The binder covers a largely helical surface of a phage head-tail adapter protein, where exposed aromatic and aliphatic side chains lie among acidic and basic ones, bordered by polar loops. It is a minibinder of 91 residues, and it meets this surface with its first two helices and the loop between them.

Target sequence: MPSVKISDEILDEFKEYTKISHDTEDEHLLRVLNMSYENLETRFGAFDINSNLNGKNLVFARARYDYEDLLEFFNDNYQDDLLHFGFLTLRERDVNEK

Starting binder: SSNLSAAELKRLAELLRGRVSELIRNGEVVITEEFRDQIAPIKRLERKIEKAGADASEEDKDELVRLMRNHARENGVSDAEFDRFIEEARQ

In silico complex, binder last:
Amino acid sequence: MPSVKISDEILDEFKEYTKISHDTEDEHLLRVLNMSYENLETRFGAFDINSNLNGKNLVFARARYDYEDLLEFFNDNYQDDLLHFGFLTLRERDVNEK
Amino acid sequence: SSNLSAAELKRLAELLRGRVSELIRNGEVVITEEFRDQIAPIKRLERKIEKAGADASEEDKDELVRLMRNHARENGVSDAEFDRFIEEARQ
């Protein structure tokens, strides 16, 4: 389970990001978003999607690839962004650990 | 014109998706916003039809085939190749 629950507001933002203008798939979109969030937290450690904009962007990007059945291309296409996020999460952990 | 079951439509979608993914991998197709705009309505109808199963309307099935054929055309999959996918899906 993700460390922070995905809100209806986050779902609405995702629908704008993907240009989905209907409500008929909301349950599915929430599942795809949650799977994306859980995957990224497994890889990089917990983060708050509401406050970590880099993490939120990656959750959305991965979820969109998943929704489109293009997930096999996500890691390669986002390699630099994923590496950068990894550096950011390591730096944040070092500061918090003192 | 489709006269395909929900299961046969799922196989057709998988065949087309496999071919388009191959074209992406070899650099012949690029994932653009236009490409993605074609995908969203296809995914919506696939889920609607799968959920309805035997109750799926012929109108929805025909629309799905039409959308998939258009996506195929836009990405270098000829009508002849798409027709072969239809025949394979029926097996």

The binder's first helix lies against target D69, E72 and F73, and its loop touches target L70 and F73. The second helix runs past target R64 to L70 and reaches K19, H22, E25 and H28. All structures and outcomes here are computed predictions, and none comes from an experiment. Each trial edits the working design, meaning the best one so far.

## Trial 1: K43V

Binder K43, in the second helix, rests against target Y67 and forms a salt bridge with D69. Can a short, uncharged valine take its place?

Result: Predicted affinity is far lower, and K43 stays. The variant cannot be placed reliably on the target, so its contacts are unknown. Valine probably lacks both the reach and the charge to engage D69.

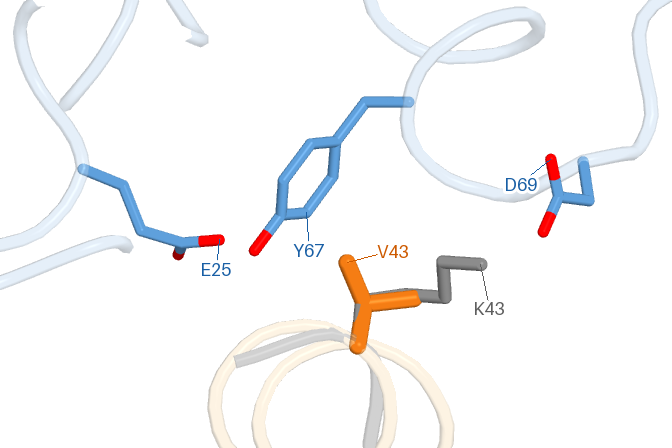
K43V overlaid on the earlier pose near target E25, Y67 and D69, with the old side chain gray, the new one orange and target residues blue. The close-ups each come from a single predicted structure, whose polar contacts are dashed; only those that persist from model to model count as bonds in the text.

## Trial 2: R47Q

One turn along, binder R47 pairs with target E25, hydrogen-bonds to H28, and lies against H28 and Y67. Is glutamine, polar but neutral, enough here?

Result: The modelled interaction gets weaker, and the edit is dropped. No dependable binding geometry emerges. Glutamine can donate hydrogen bonds, so the missing ingredient may be arginine's charge or length.

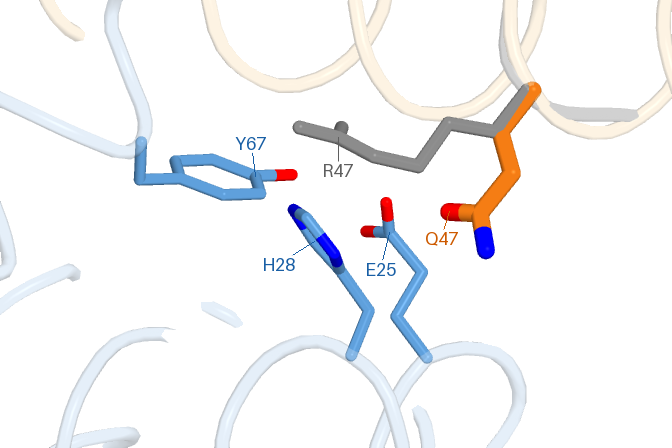
R47Q superimposed on the earlier pose, with target E25, H28 and Y67.

## Trial 3: R47S

What if the same arginine, spanning target E25, H28 and Y67, becomes a much smaller serine?

Result: This variant also ranks lower, with its position on the target uncertain, and R47 remains. Both replacements suggest that a long, positive side chain is needed to span these target residues.

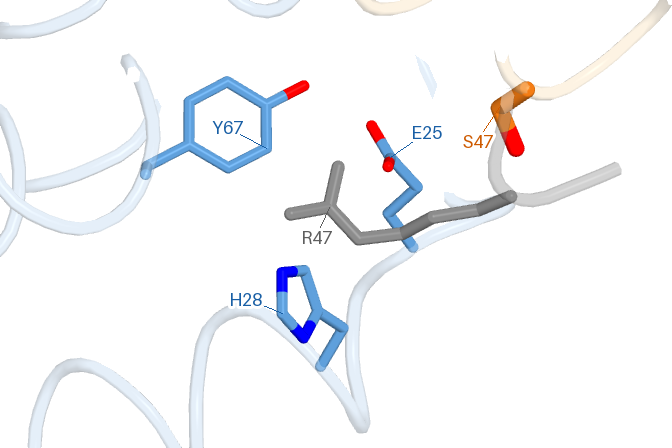
R47S beside target E25, H28 and Y67.

## Trial 4: S21A

In the first helix, binder S21 touches the ring of target F73. What does removing its hydroxyl, to leave alanine, do?

Result: The edit is predicted to stabilize the complex, and A21 joins the working design. It still touches F73, while binder R36 loses a hydrogen bond to target Y65. A methyl group likely suits the nonpolar ring better, and alanine also favors helix formation.

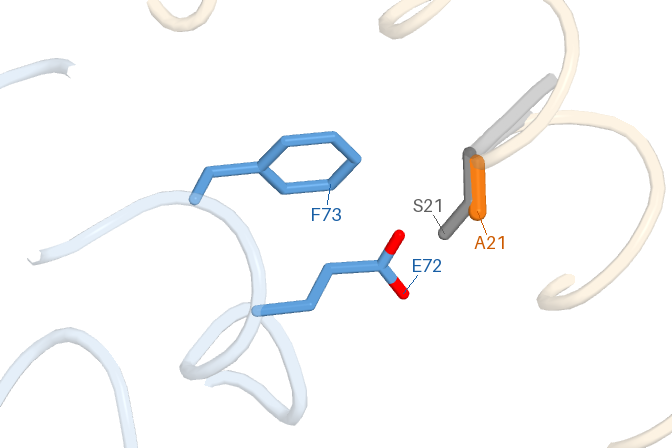
S21A with target E72 and F73.

## Trial 5: I24L

Binder I24 also leans on target F73. Does it matter if leucine presents the same atoms with different branching?

Result: The variant is predicted to bind far worse, so I24 is kept. Leucine still meets F73, and the contacts do not explain the drop.

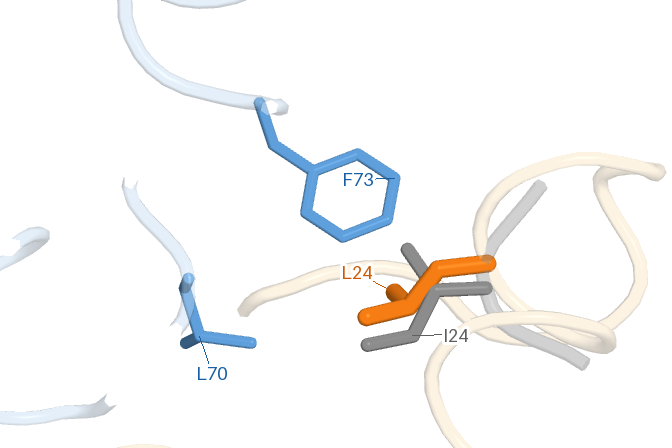
I24L next to target L70 and F73.

## Trial 6: R36E

Binder R36, in the second helix, touches target R64, Y65 and E68. It forms a salt bridge with E68 but sits near the positive charge of R64. What happens when glutamate reverses its charge?

Result: Predicted affinity is higher, and E36 is carried forward. It pairs with R64 and now has E68 as a like-charged neighbor. Binder D37 gains a salt bridge to R64 and packing against target K19, and binder I31 reaches Y65, although binder R47 loses its hydrogen bond to target H28. Better charge matching around R64 plausibly outweighs the repulsion from E68.

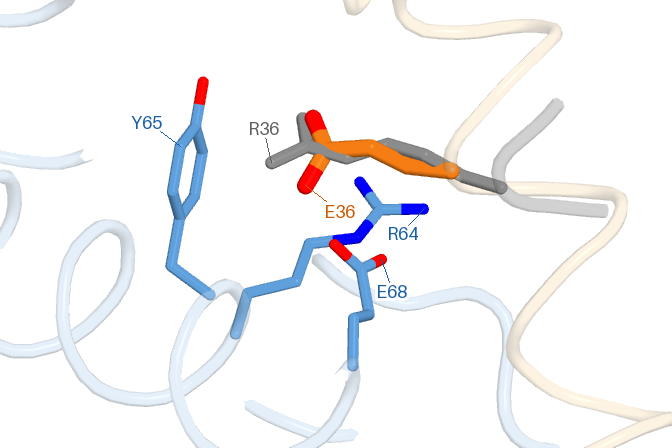
R36E among target R64, Y65 and E68.

## Trial 7: D37R

Binder D37 now forms salt bridges with both target K19 and R64. How does a charge reversal, to arginine, fare here?

Result: The edit is predicted to destabilize the complex greatly and is discarded. R37 touches K19, but both bridges vanish, as does the one from binder E33 to K19. New contacts from binder E36 to target Y65 and binder K43 to target E68 do not compensate. This basic patch probably needs an acidic partner.

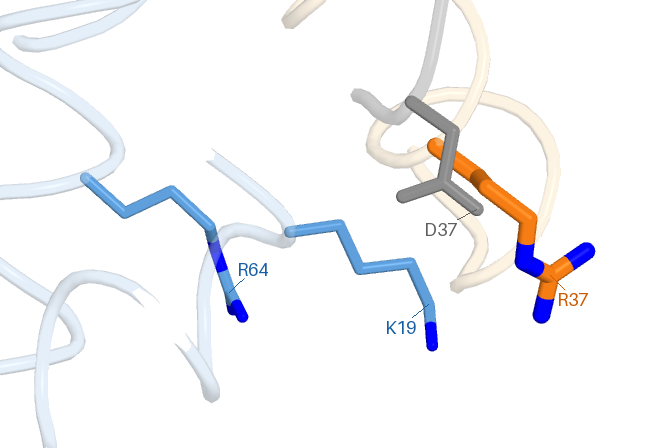
D37R with target K19 and R64.

## Trial 8: F35Y

Binder F35, in the second helix, sits against target L70. What comes of adding a hydroxyl to make tyrosine?

Result: The design ranks lower, and F35 stays. Y35 keeps the L70 contact, so the contacts offer no clear cause. The polar hydroxyl may be poorly accommodated in nonpolar surroundings.

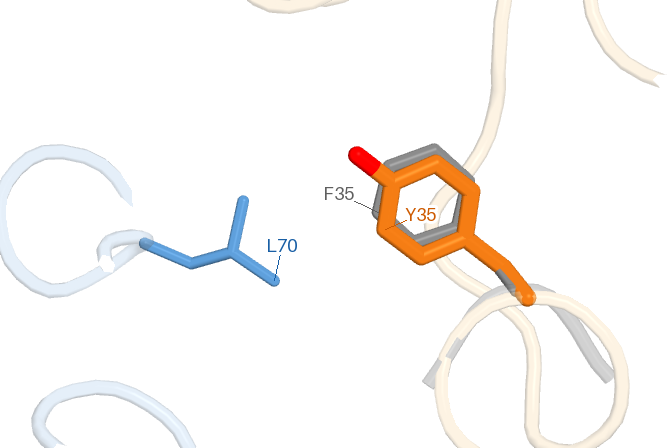
F35Y beside target L70.

## Trial 9: E33S

Early in the second helix, binder E33 makes a salt bridge with target K19. Can serine serve there instead?

Result: The modelled interaction gets much weaker, so E33 is retained. S33 has no consistent contact with the target, presumably because it is too short and has no charge to attract the lysine.

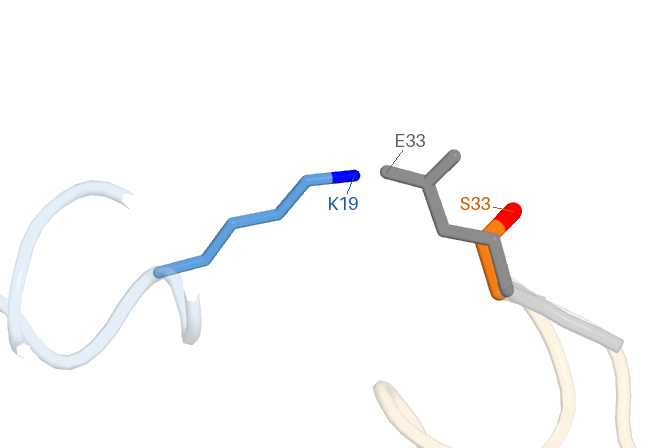
E33S near target K19.

## Trial 10: D37Y

Binder D37 lies against target K19 and pairs with both K19 and R64. Could tyrosine's broad, neutral ring stand in for it?

Result: Predicted affinity is much lower, and D37 stays. Y37 touches K19 but forms neither salt bridge, and binder E33 again loses its bridge to K19. Since neutral and positive replacements both suffer, loss of the acid is a likely cause, though both also add bulk.

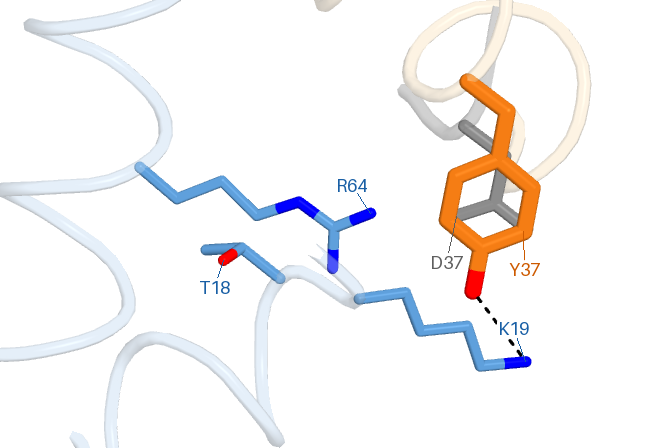
D37Y with target T18, K19 and R64.

## Trial 11: E36H

Binder E36 touches two opposite charges, attracted by target R64 and repelled by target E68. How does histidine do between them?

Result: The modelled interaction gets stronger, and H36 enters the working design. It contacts R64, Y65 and E68 and hydrogen-bonds to E68. Binder K43 shifts its packing from target Y67 to E68 and D69, and binder R47 regains its hydrogen bond to target H28. Binder D37 gives up its R64 bridge and its packing against K19. A mostly neutral ring probably fits because it repels neither charge while offering surface to Y65.

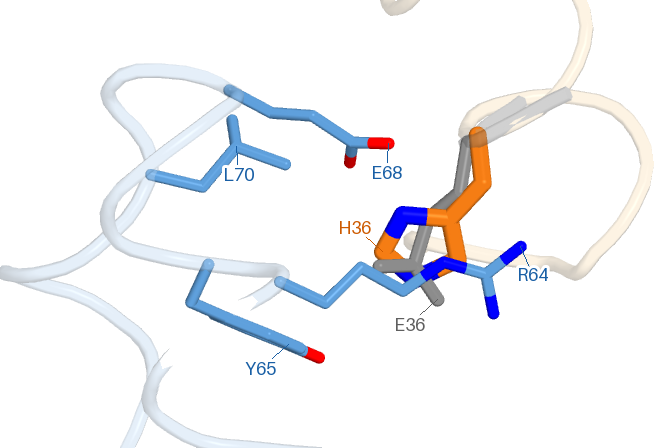
E36H amid target R64, Y65, E68 and L70.

## Trial 12: I39V

Binder I39, in the second helix, rests on target E68. What is the effect of trimming one carbon to give valine?

Result: Predicted affinity is essentially unchanged, and the working design keeps I39. Valine still reaches E68, which suggests the extra carbon contributes little.

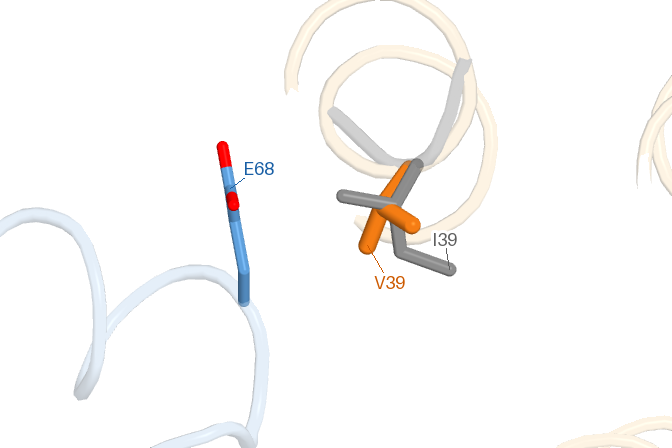
I39V beside target E68.

## Trial 13: H36Q

Binder H36 lies against target R64, Y65 and E68, with a hydrogen bond to E68. Can glutamine, also neutral and polar, do that job?

Result: The variant is predicted to bind worse, so H36 remains. Q36 keeps the R64 contact and the E68 hydrogen bond but misses Y65. Binder D37 and K43 return to their previous contacts, and binder R44 loses a hydrogen bond to target H22. Histidine's advantage thus seems to involve the packing of its ring as well as its polarity.

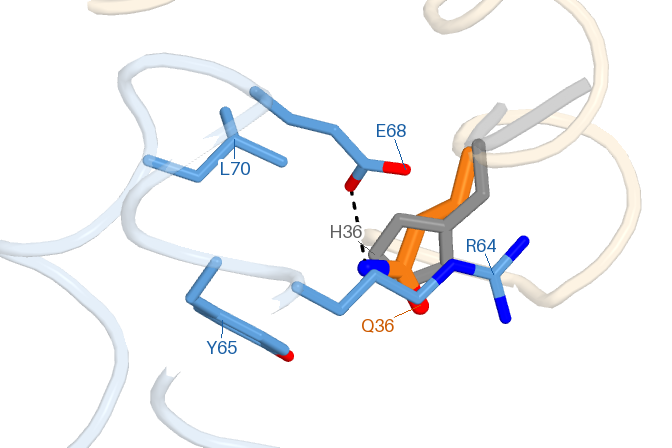
H36Q with target R64, Y65, E68 and L70.

## Trial 14: F35I

Binder F35 meets target L70 with an aromatic ring. What if the smaller, aliphatic isoleucine replaces it?

Result: The two designs rank about level, and F35 is kept. I35 makes no lasting target contact, but binder I39 now reaches L70. Binder K43 shifts its packing back to target Y67, and binder R44 loses its hydrogen bond to target H22. I39 may be covering for the missing ring.

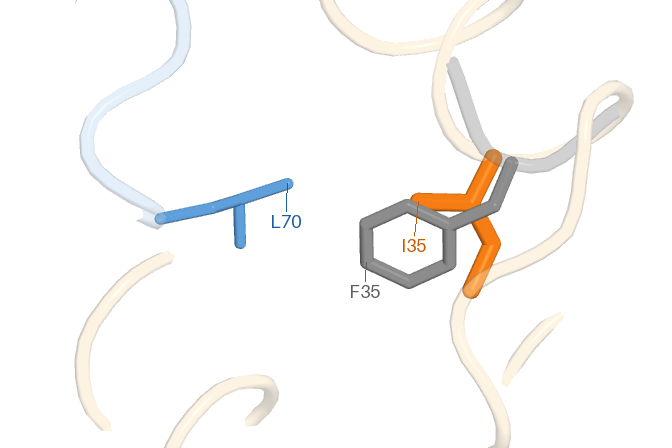
F35I near target L70.

## Trial 15: I39M

Binder I39 touches target E68 with a branched side chain. How does a longer, more flexible methionine compare?

Result: The modelled interaction is about as strong as before, and I39 stays. M39 holds the E68 contact, while the hydrogen bond from binder R44 to target H22 disappears. This position appears to accept several nonpolar shapes.

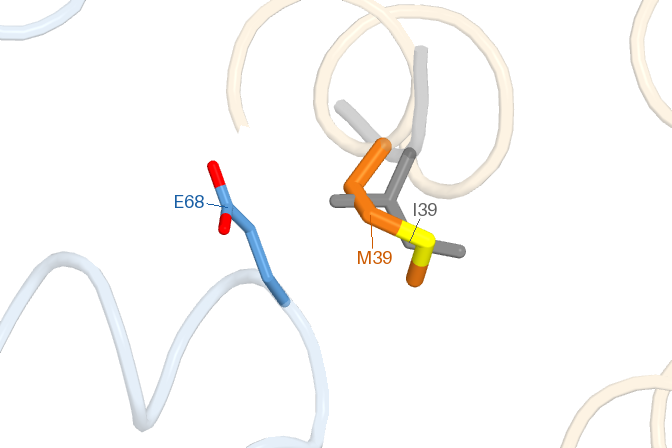
I39M alongside target E68.

## Trial 16: I24L

Binder I24 still lies against target F73, but the working design now has H36 where it had arginine in trial 5. What does leucine do in this setting?

Result: Predicted affinity is about the same, and I24 is retained. L24 touches F73, and binder R44 loses contact with target E25. The contacts do not explain the contrast with trial 5, but an edit's predicted effect can evidently depend on the rest of the sequence.

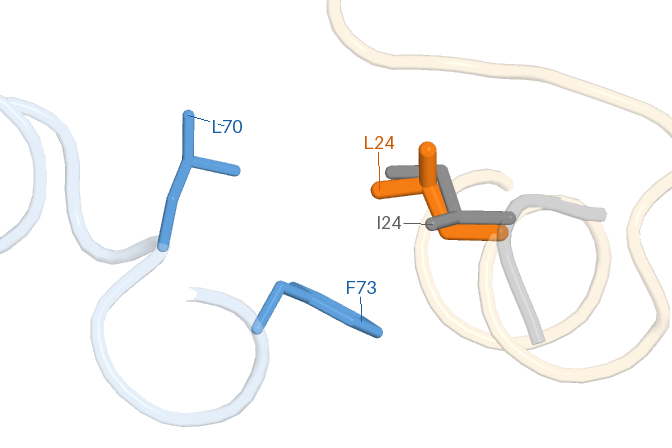
I24L with target L70 and F73.

## The final design

The best design carries S21A and R36H, the latter reached by way of glutamate. It ranks far higher than the start, and its interface is predicted with confidence.

Final binder: SSNLSAAELKRLAELLRGRVAELIRNGEVVITEEFHDQIAPIKRLERKIEKAGADASEEDKDELVRLMRNHARENGVSDAEFDRFIEEARQ

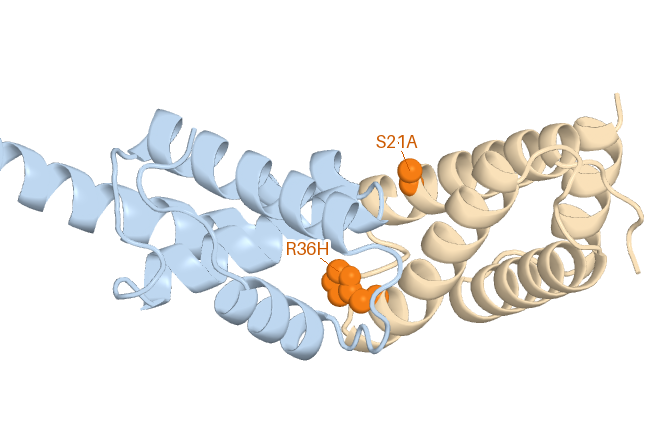
The final complex, with the target pale blue, the binder pale orange and the side chains that differ from the start as orange spheres.

## What this target wants from a binder

The predictions favor nonpolar cover for target F73, supplied by binder A21, I24 and I31. Alanine is preferred to serine at 21, and isoleucine is the safer choice at 24. At binder position 36, between target R64 and E68, histidine ranks highest of the residues tried, probably because it combines a hydrogen bond with packing against target Y65.

They also favor matched charges along the second helix: acidic E33 and D37 toward target K19 and R64, K43 toward target D69, and the long R47 toward target H28 and Y67. Short neutral residues at 33 and 43, glutamine or serine at 47, and arginine or tyrosine at 37 all lower predicted affinity and are best avoided.

There is more freedom at binder position 39, which tolerates valine or methionine, and at 35, which tolerates isoleucine. Tyrosine at 35 weakens the modelled interaction, so the predictions favor keeping that side chain nonpolar.